# A nanobody against an actinomycete cupin

The target is a quercetin dioxygenase-like protein of the cupin family, from Actinomycetes.

Target sequence: MDKKSLTAVARQQLKLAATATSGRSSQTLYGGHTHSLRQTVIALTAGQSLAEHENPGEATLQVLTGTLTVISGVNEWKGSPGDLLVVPAARHSVKAIDDVVFLLTVAK

Starting nanobody: EVQLVESGGGLVQPGRSLTLSCAASGFTFENSRSGWYRQAPGKQRELVAAIMFEFTEYADSVKGRFTISRDNAKNSIYLQMNSLRPEDTALYYCAASPITSATDYWGQGTQVTVSS

This is the structural model for those sequences.
Amino acid sequence: MDKKSLTAVARQQLKLAATATSGRSSQTLYGGHTHSLRQTVIALTAGQSLAEHENPGEATLQVLTGTLTVISGVNEWKGSPGDLLVVPAARHSVKAIDDVVFLLTVAK
Amino acid sequence: EVQLVESGGGLVQPGRSLTLSCAASGFTFENSRSGWYRQAPGKQRELVAAIMFEFTEYADSVKGRFTISRDNAKNSIYLQMNSLRPEDTALYYCAASPITSATDYWGQGTQVTVSS
């Protein structure tokens, strides 16, 4: 049985993001290309973003700490700790409002 | 249109080195989780190495011997394979997923054979 603390991983990923050139860090906690499920913890320092992409499949974003916004066209959805956001199928981006950590879950 | 094109496979002797390359069009590796997978006959496909942002992961069986890297200007990833062993023999695939997407893109694979 594998166990990971999301609290500990989030703390570690924030420290790594703060020193990374891109202001971003990640750690995949479960999954791979042979699994149907992938779960990744992502940290973004304030103002950093994930580039715009379409998502034709199913994905969710659970905010662990800090705040972010998901942007698609003229629409924005703000996320705070404890929020779960469904990732839009349409082209979208993710932007950190302040230093943020979230759990991204993707079903392939 | 998305394409991943692997190159650099071949037949090599144990203990030698080989570099695999994968060039992408239709998306960028800089904004993806990408890496190398391998599948030996009769076995399941397994992760070899992955890269996302500035961070890398390796299968335990290749740590210290293999290195993944990314060149954003050429939109390419590489796998440097040192100290090759017969058990590294497999079809090696380049793969990538945009970070917030469920879509996986795969190359056709390049064969690596380690034999005397």

Numbering runs sequentially along each chain and follows no antibody scheme. The site spans the target's strand residues R24 to S26, I42 and L50, the basic side chains R38 and K108, and loops bearing H33, H53 and H92. All structures are computed, and each outcome comes from comparing predicted interfaces, with nothing measured. Every mutant is judged against the reference, the best design so far.

## F53->L

The binder's F53, in CDR2, lies against target residues R24, S25, S26, I42 and L50. Swapping it for leucine is predicted to destabilize the complex. L53 keeps only R24 and S25, and the binder's M52 loses target I42. Leucine probably cannot span the surface that the ring covers.

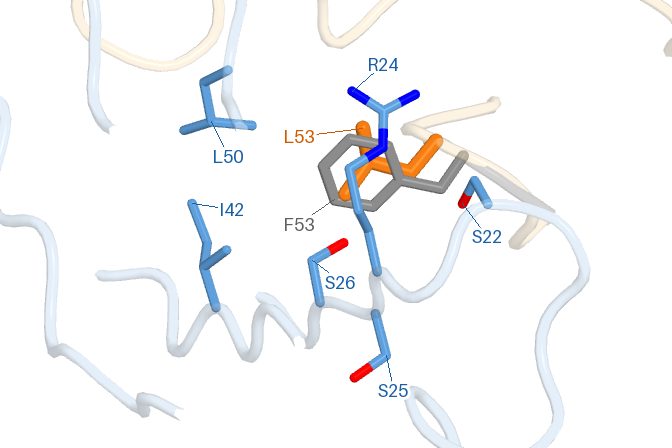
F53->L, with the old side chain gray, the new one orange, and target residues S22, R24, S25, S26, I42 and L50 blue. Dashes in these pictures mark polar contacts in a single prediction; a bond that most other predictions lack is treated as absent in the text.

## S97->N

In CDR3, S97 forms a hydrogen bond with target R38. The asparagine mutant ranks about level with the reference and is not kept. N97 bonds to the same arginine, so either polar side chain appears adequate.

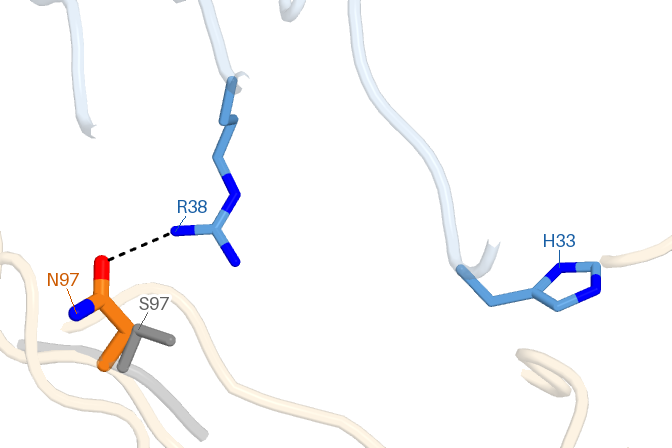
S97->N beside target H33 and R38.

## F55->S

F55 of CDR2 rests on target L16, A20 and S25. With serine here, the nanobody is predicted to bind more tightly, and this mutant becomes the reference. S55 sits against target S26 and hydrogen-bonds to its backbone. A small polar group may suit this strand better than a bulky ring.

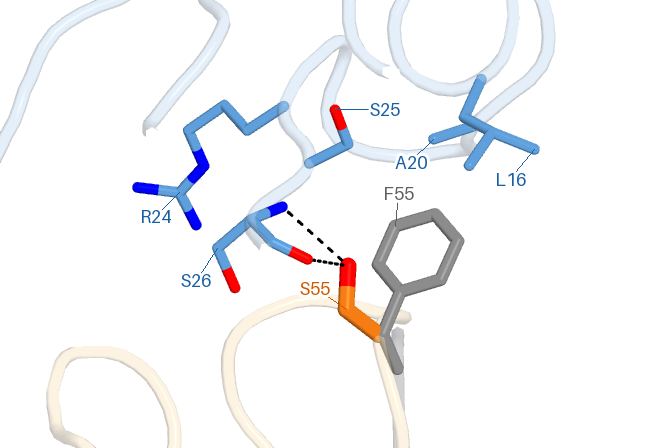
F55->S with target L16, A20, S25 and S26.

## A96->V

A96, in CDR3, only grazes target H33. Valine leaves the ranking essentially unchanged, and alanine stays. V96 has no persistent partner on the target, which suggests that the position contributes little directly.

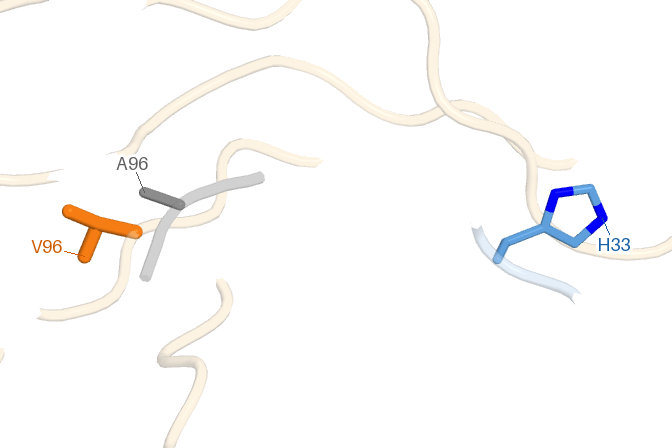
A96->V near target H33.

## E57->D

The CDR2 residue E57 hydrogen-bonds to target T28. Shortening it to aspartate has little effect on predicted binding, so the reference stands. D57 makes no lasting contact, implying that the bond is dispensable.

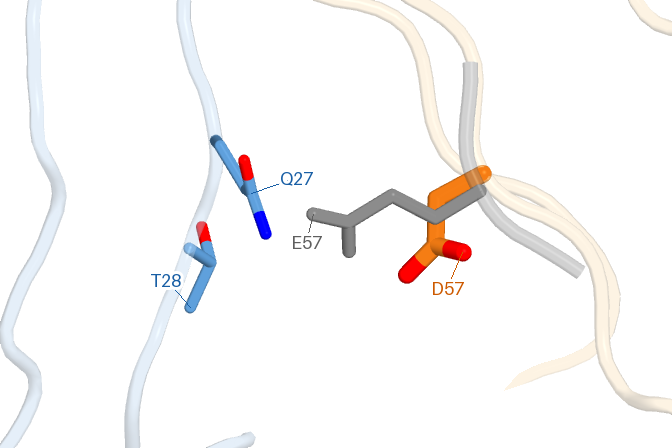
E57->D near target Q27 and T28.

## S55->Y

The binder's S55 touches target S26 and bonds to its backbone. On a swap to tyrosine, the modelled interface deteriorates. Y55 instead meets target S25 and bonds to the backbone of L16. The pose shifts, and although some contacts form elsewhere, binder F53 loses target I42 and binder T100 loses its bond to target H92. Accommodating the ring seems to displace the nanobody.

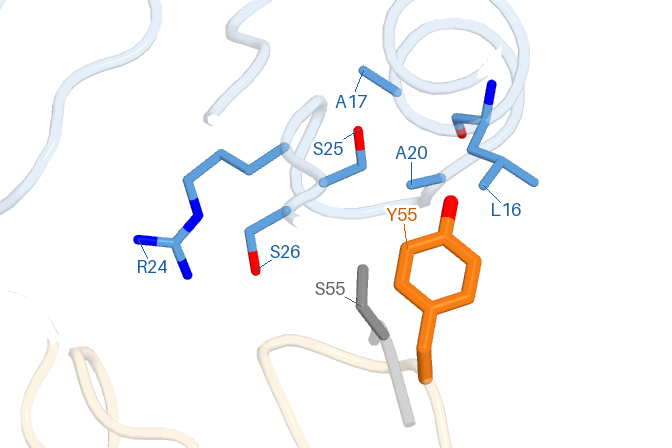
S55->Y with target L16, A20, S25 and S26.

## S101->D

S101 of CDR3 lightly brushes target R38, E54, N55, P56 and V106. The aspartate mutant is less likely to bind, by the model. D101 leans on target P56, while binder P98 parts from target H53 and binder T100 loses its bond to target H92. A carboxylate near the target's E54 may unsettle the loop.

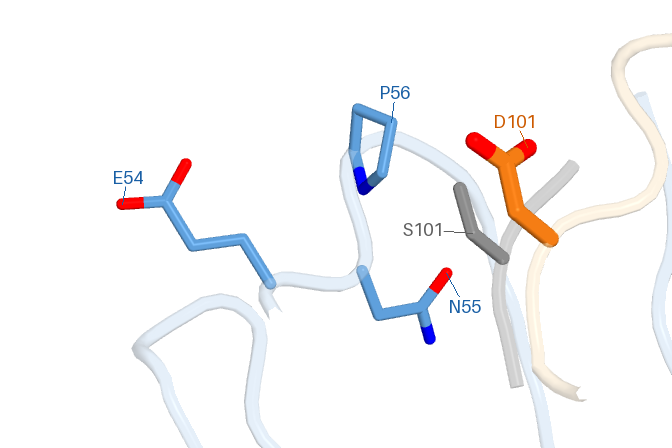
S101->D beside target E54, N55 and P56.

## P98->G

P98, also in CDR3, presses against target H53. Glycine is predicted to stabilize the complex, and it joins S55 in the reference. G98 scarcely reaches that histidine, so the contacts do not explain the gain. Possibly the loop settles more easily without proline's backbone constraint.

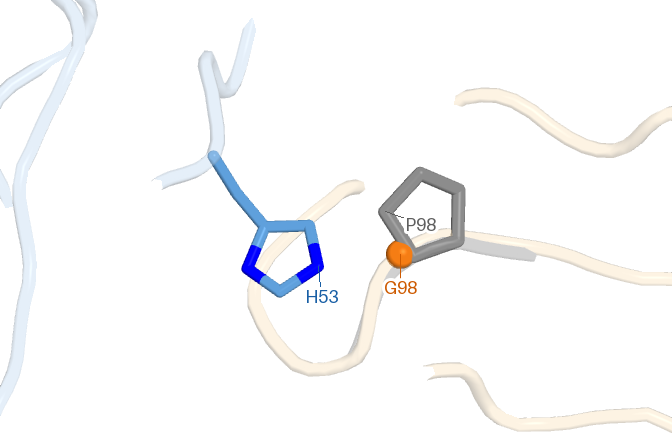
P98->G next to target H53.

## M52->F

In the reference, M52 of CDR2 contacts target I42. The phenylalanine mutant ranks far worse. F52 touches more of the target (S26, T40 and I42), but the binder's framework Y37 loses its hydrogen bonds to target H33. A rigid ring may disturb the fit where flexible methionine adapts.

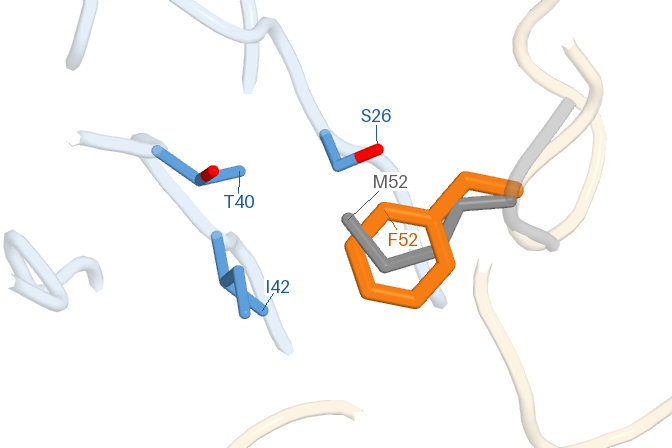
M52->F with target S26, T40 and I42.

## D104->E

D104 in CDR3 touches target H33 and forms salt bridges with target R38 and K108. Glutamate is predicted to bind about equally well and is not adopted. E104 retains only the bridge to R38, while binder T100 gains hydrogen bonds to target H53. Preserving the negative charge may be enough.

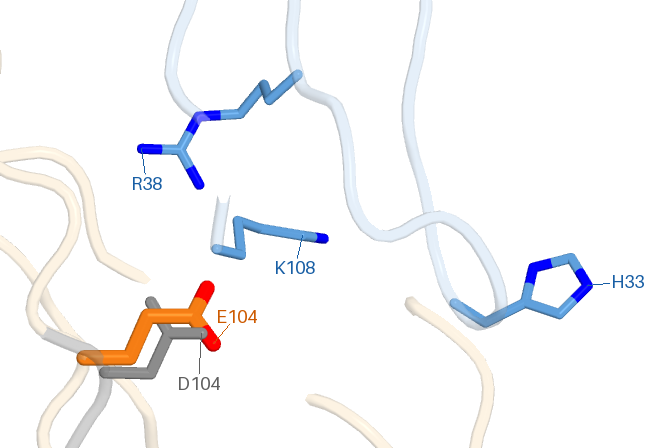
D104->E among target H33, R38 and K108.

## F53->I

The binder's F53 still covers target R24 to S26, I42 and L50. With isoleucine, binding is predicted to be much weaker. Like leucine, I53 holds only R24 and S25. Hydrophobicity alone seems insufficient without the reach and flat face of the ring.

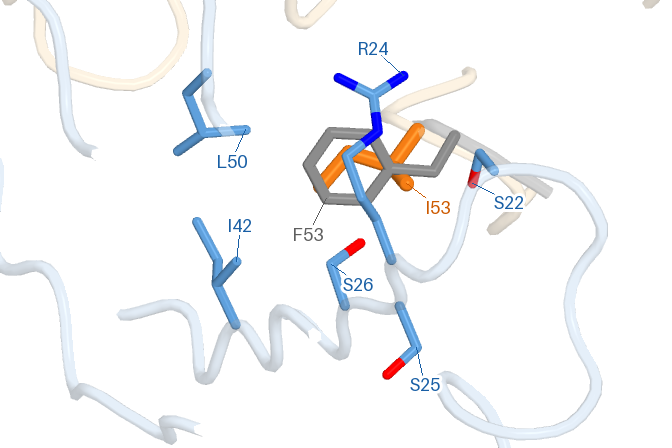
F53->I against target R24, S25, S26, I42 and L50.

## A102->N

A102 of CDR3 lies on target K108, and its backbone bonds to target R38 and N55. Asparagine leaves the modelled interface about as good as before, so alanine remains. N102 keeps the N55 and K108 contacts and trades the R38 bond for one to the backbone of target A107, apparently an even exchange.

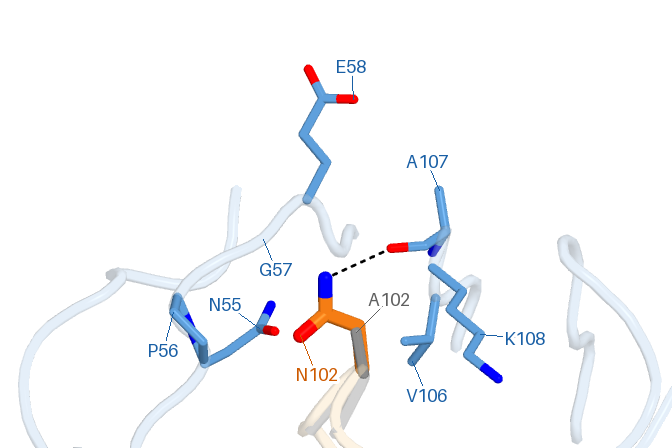
A102->N with target N55, A107 and K108.

## N31->P

In CDR1, N31 hydrogen-bonds to target R24 and touches target A51. The proline mutant ranks better and becomes the reference. P31 rests on target L50, binder E30 gains a salt bridge with target R24, and binder F27 meets target E54. Proline offers the leucine a nonpolar surface and may also hold CDR1 in a useful shape.

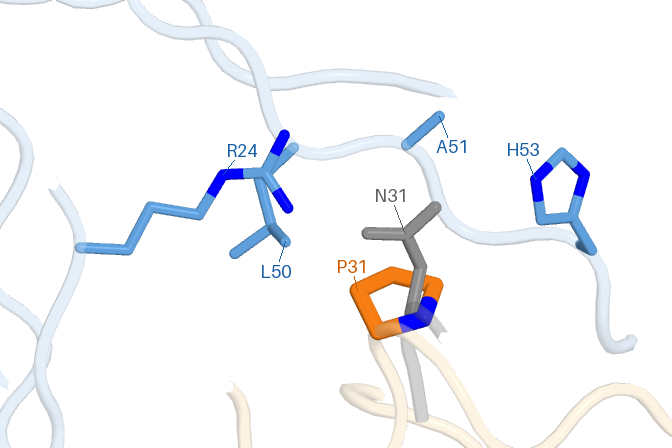
N31->P near target R24, L50, A51 and H53.

## S55->E

Glutamate replaces the binder's S55, which bonds to the backbone of target S26. This swap is predicted to destabilize the complex greatly. E55 keeps that bond and touches target S25, while the neighbouring binder E54 loses target A20. The bond alone is evidently not enough, and the added length or a second adjacent negative charge may be the cost.

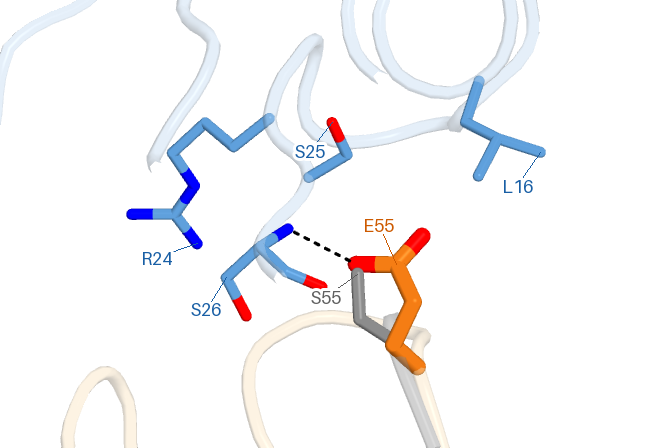
S55->E with target L16, R24, S25 and S26.

## A102->W

The binder's A102 now contacts just target K108. The tryptophan mutant is predicted to bind more weakly. W102 spreads over target G32, H35 to R38 and V106 to K108, but binder I99 loses its backbone bond to target R38, and binder M52 leaves target S26. The indole probably makes room for itself at the expense of the existing fit.

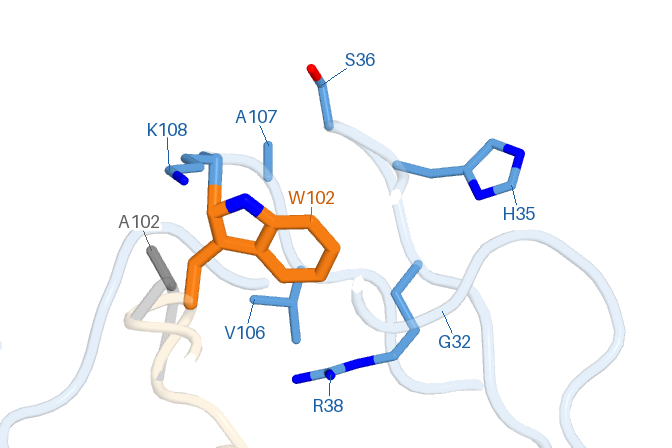
A102->W amid target G32, H35, S36, R38 and V106 to K108.

## F53->E

This swap puts glutamate where the binder's F53 meets target R24 to S26, I42 and L50. By the model, the mutant is far less likely to bind. It cannot be placed reliably on the target, so no new contacts can be described. A charge facing the nonpolar I42 and L50 is a plausible cause.

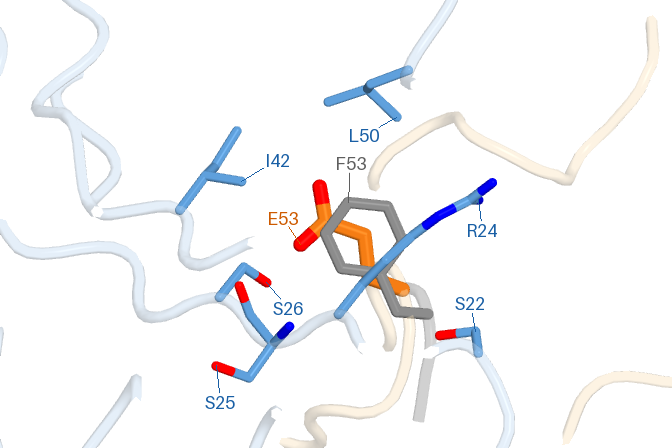
F53->E laid onto the reference pose, with target R24, S25, S26, I42 and L50.

## F55->S + P98->G + N31->P

The best design overall carries these three swaps. It ranks far better than the start, and its interface is predicted with confidence.

Final sequence: EVQLVESGGGLVQPGRSLTLSCAASGFTFEPSRSGWYRQAPGKQRELVAAIMFESTEYADSVKGRFTISRDNAKNSIYLQMNSLRPEDTALYYCAASGITSATDYWGQGTQVTVSS

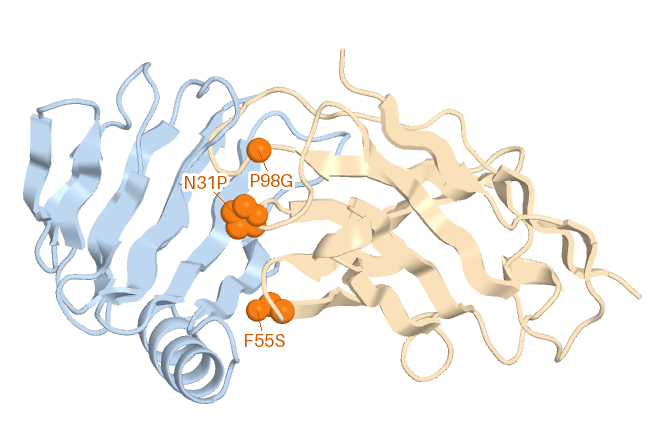
The whole final complex, with the target pale blue, the binder pale orange, and side chains that differ from the start as orange spheres.

## What this target wants from a binder

The predictions favor phenylalanine at binder position 53, reaching from target R24 to I42 and L50. Around it they prefer flexible methionine at 52 and small, neutral serine at 55. Proline is favored at 31, against target L50, whereas glycine outranks proline at 98.

CDR3 supplies much of the remaining modelled interface. Its backbone bonds to target R38, its I99 rests on target L50, and its T100 bonds to target E52 and H92, though neither of those binder residues is varied here. An acidic side chain at binder position 104, either aspartate or glutamate, pairs with the target's basic patch. Modest swaps at binder positions 57, 96, 97 and 102 make little difference.

The predictions argue against aliphatic or acidic replacements at 53, acids at 55 and 101, and aromatic rings at 52, 55 and 102. A larger side chain can touch more of this target and still be predicted to weaken the complex.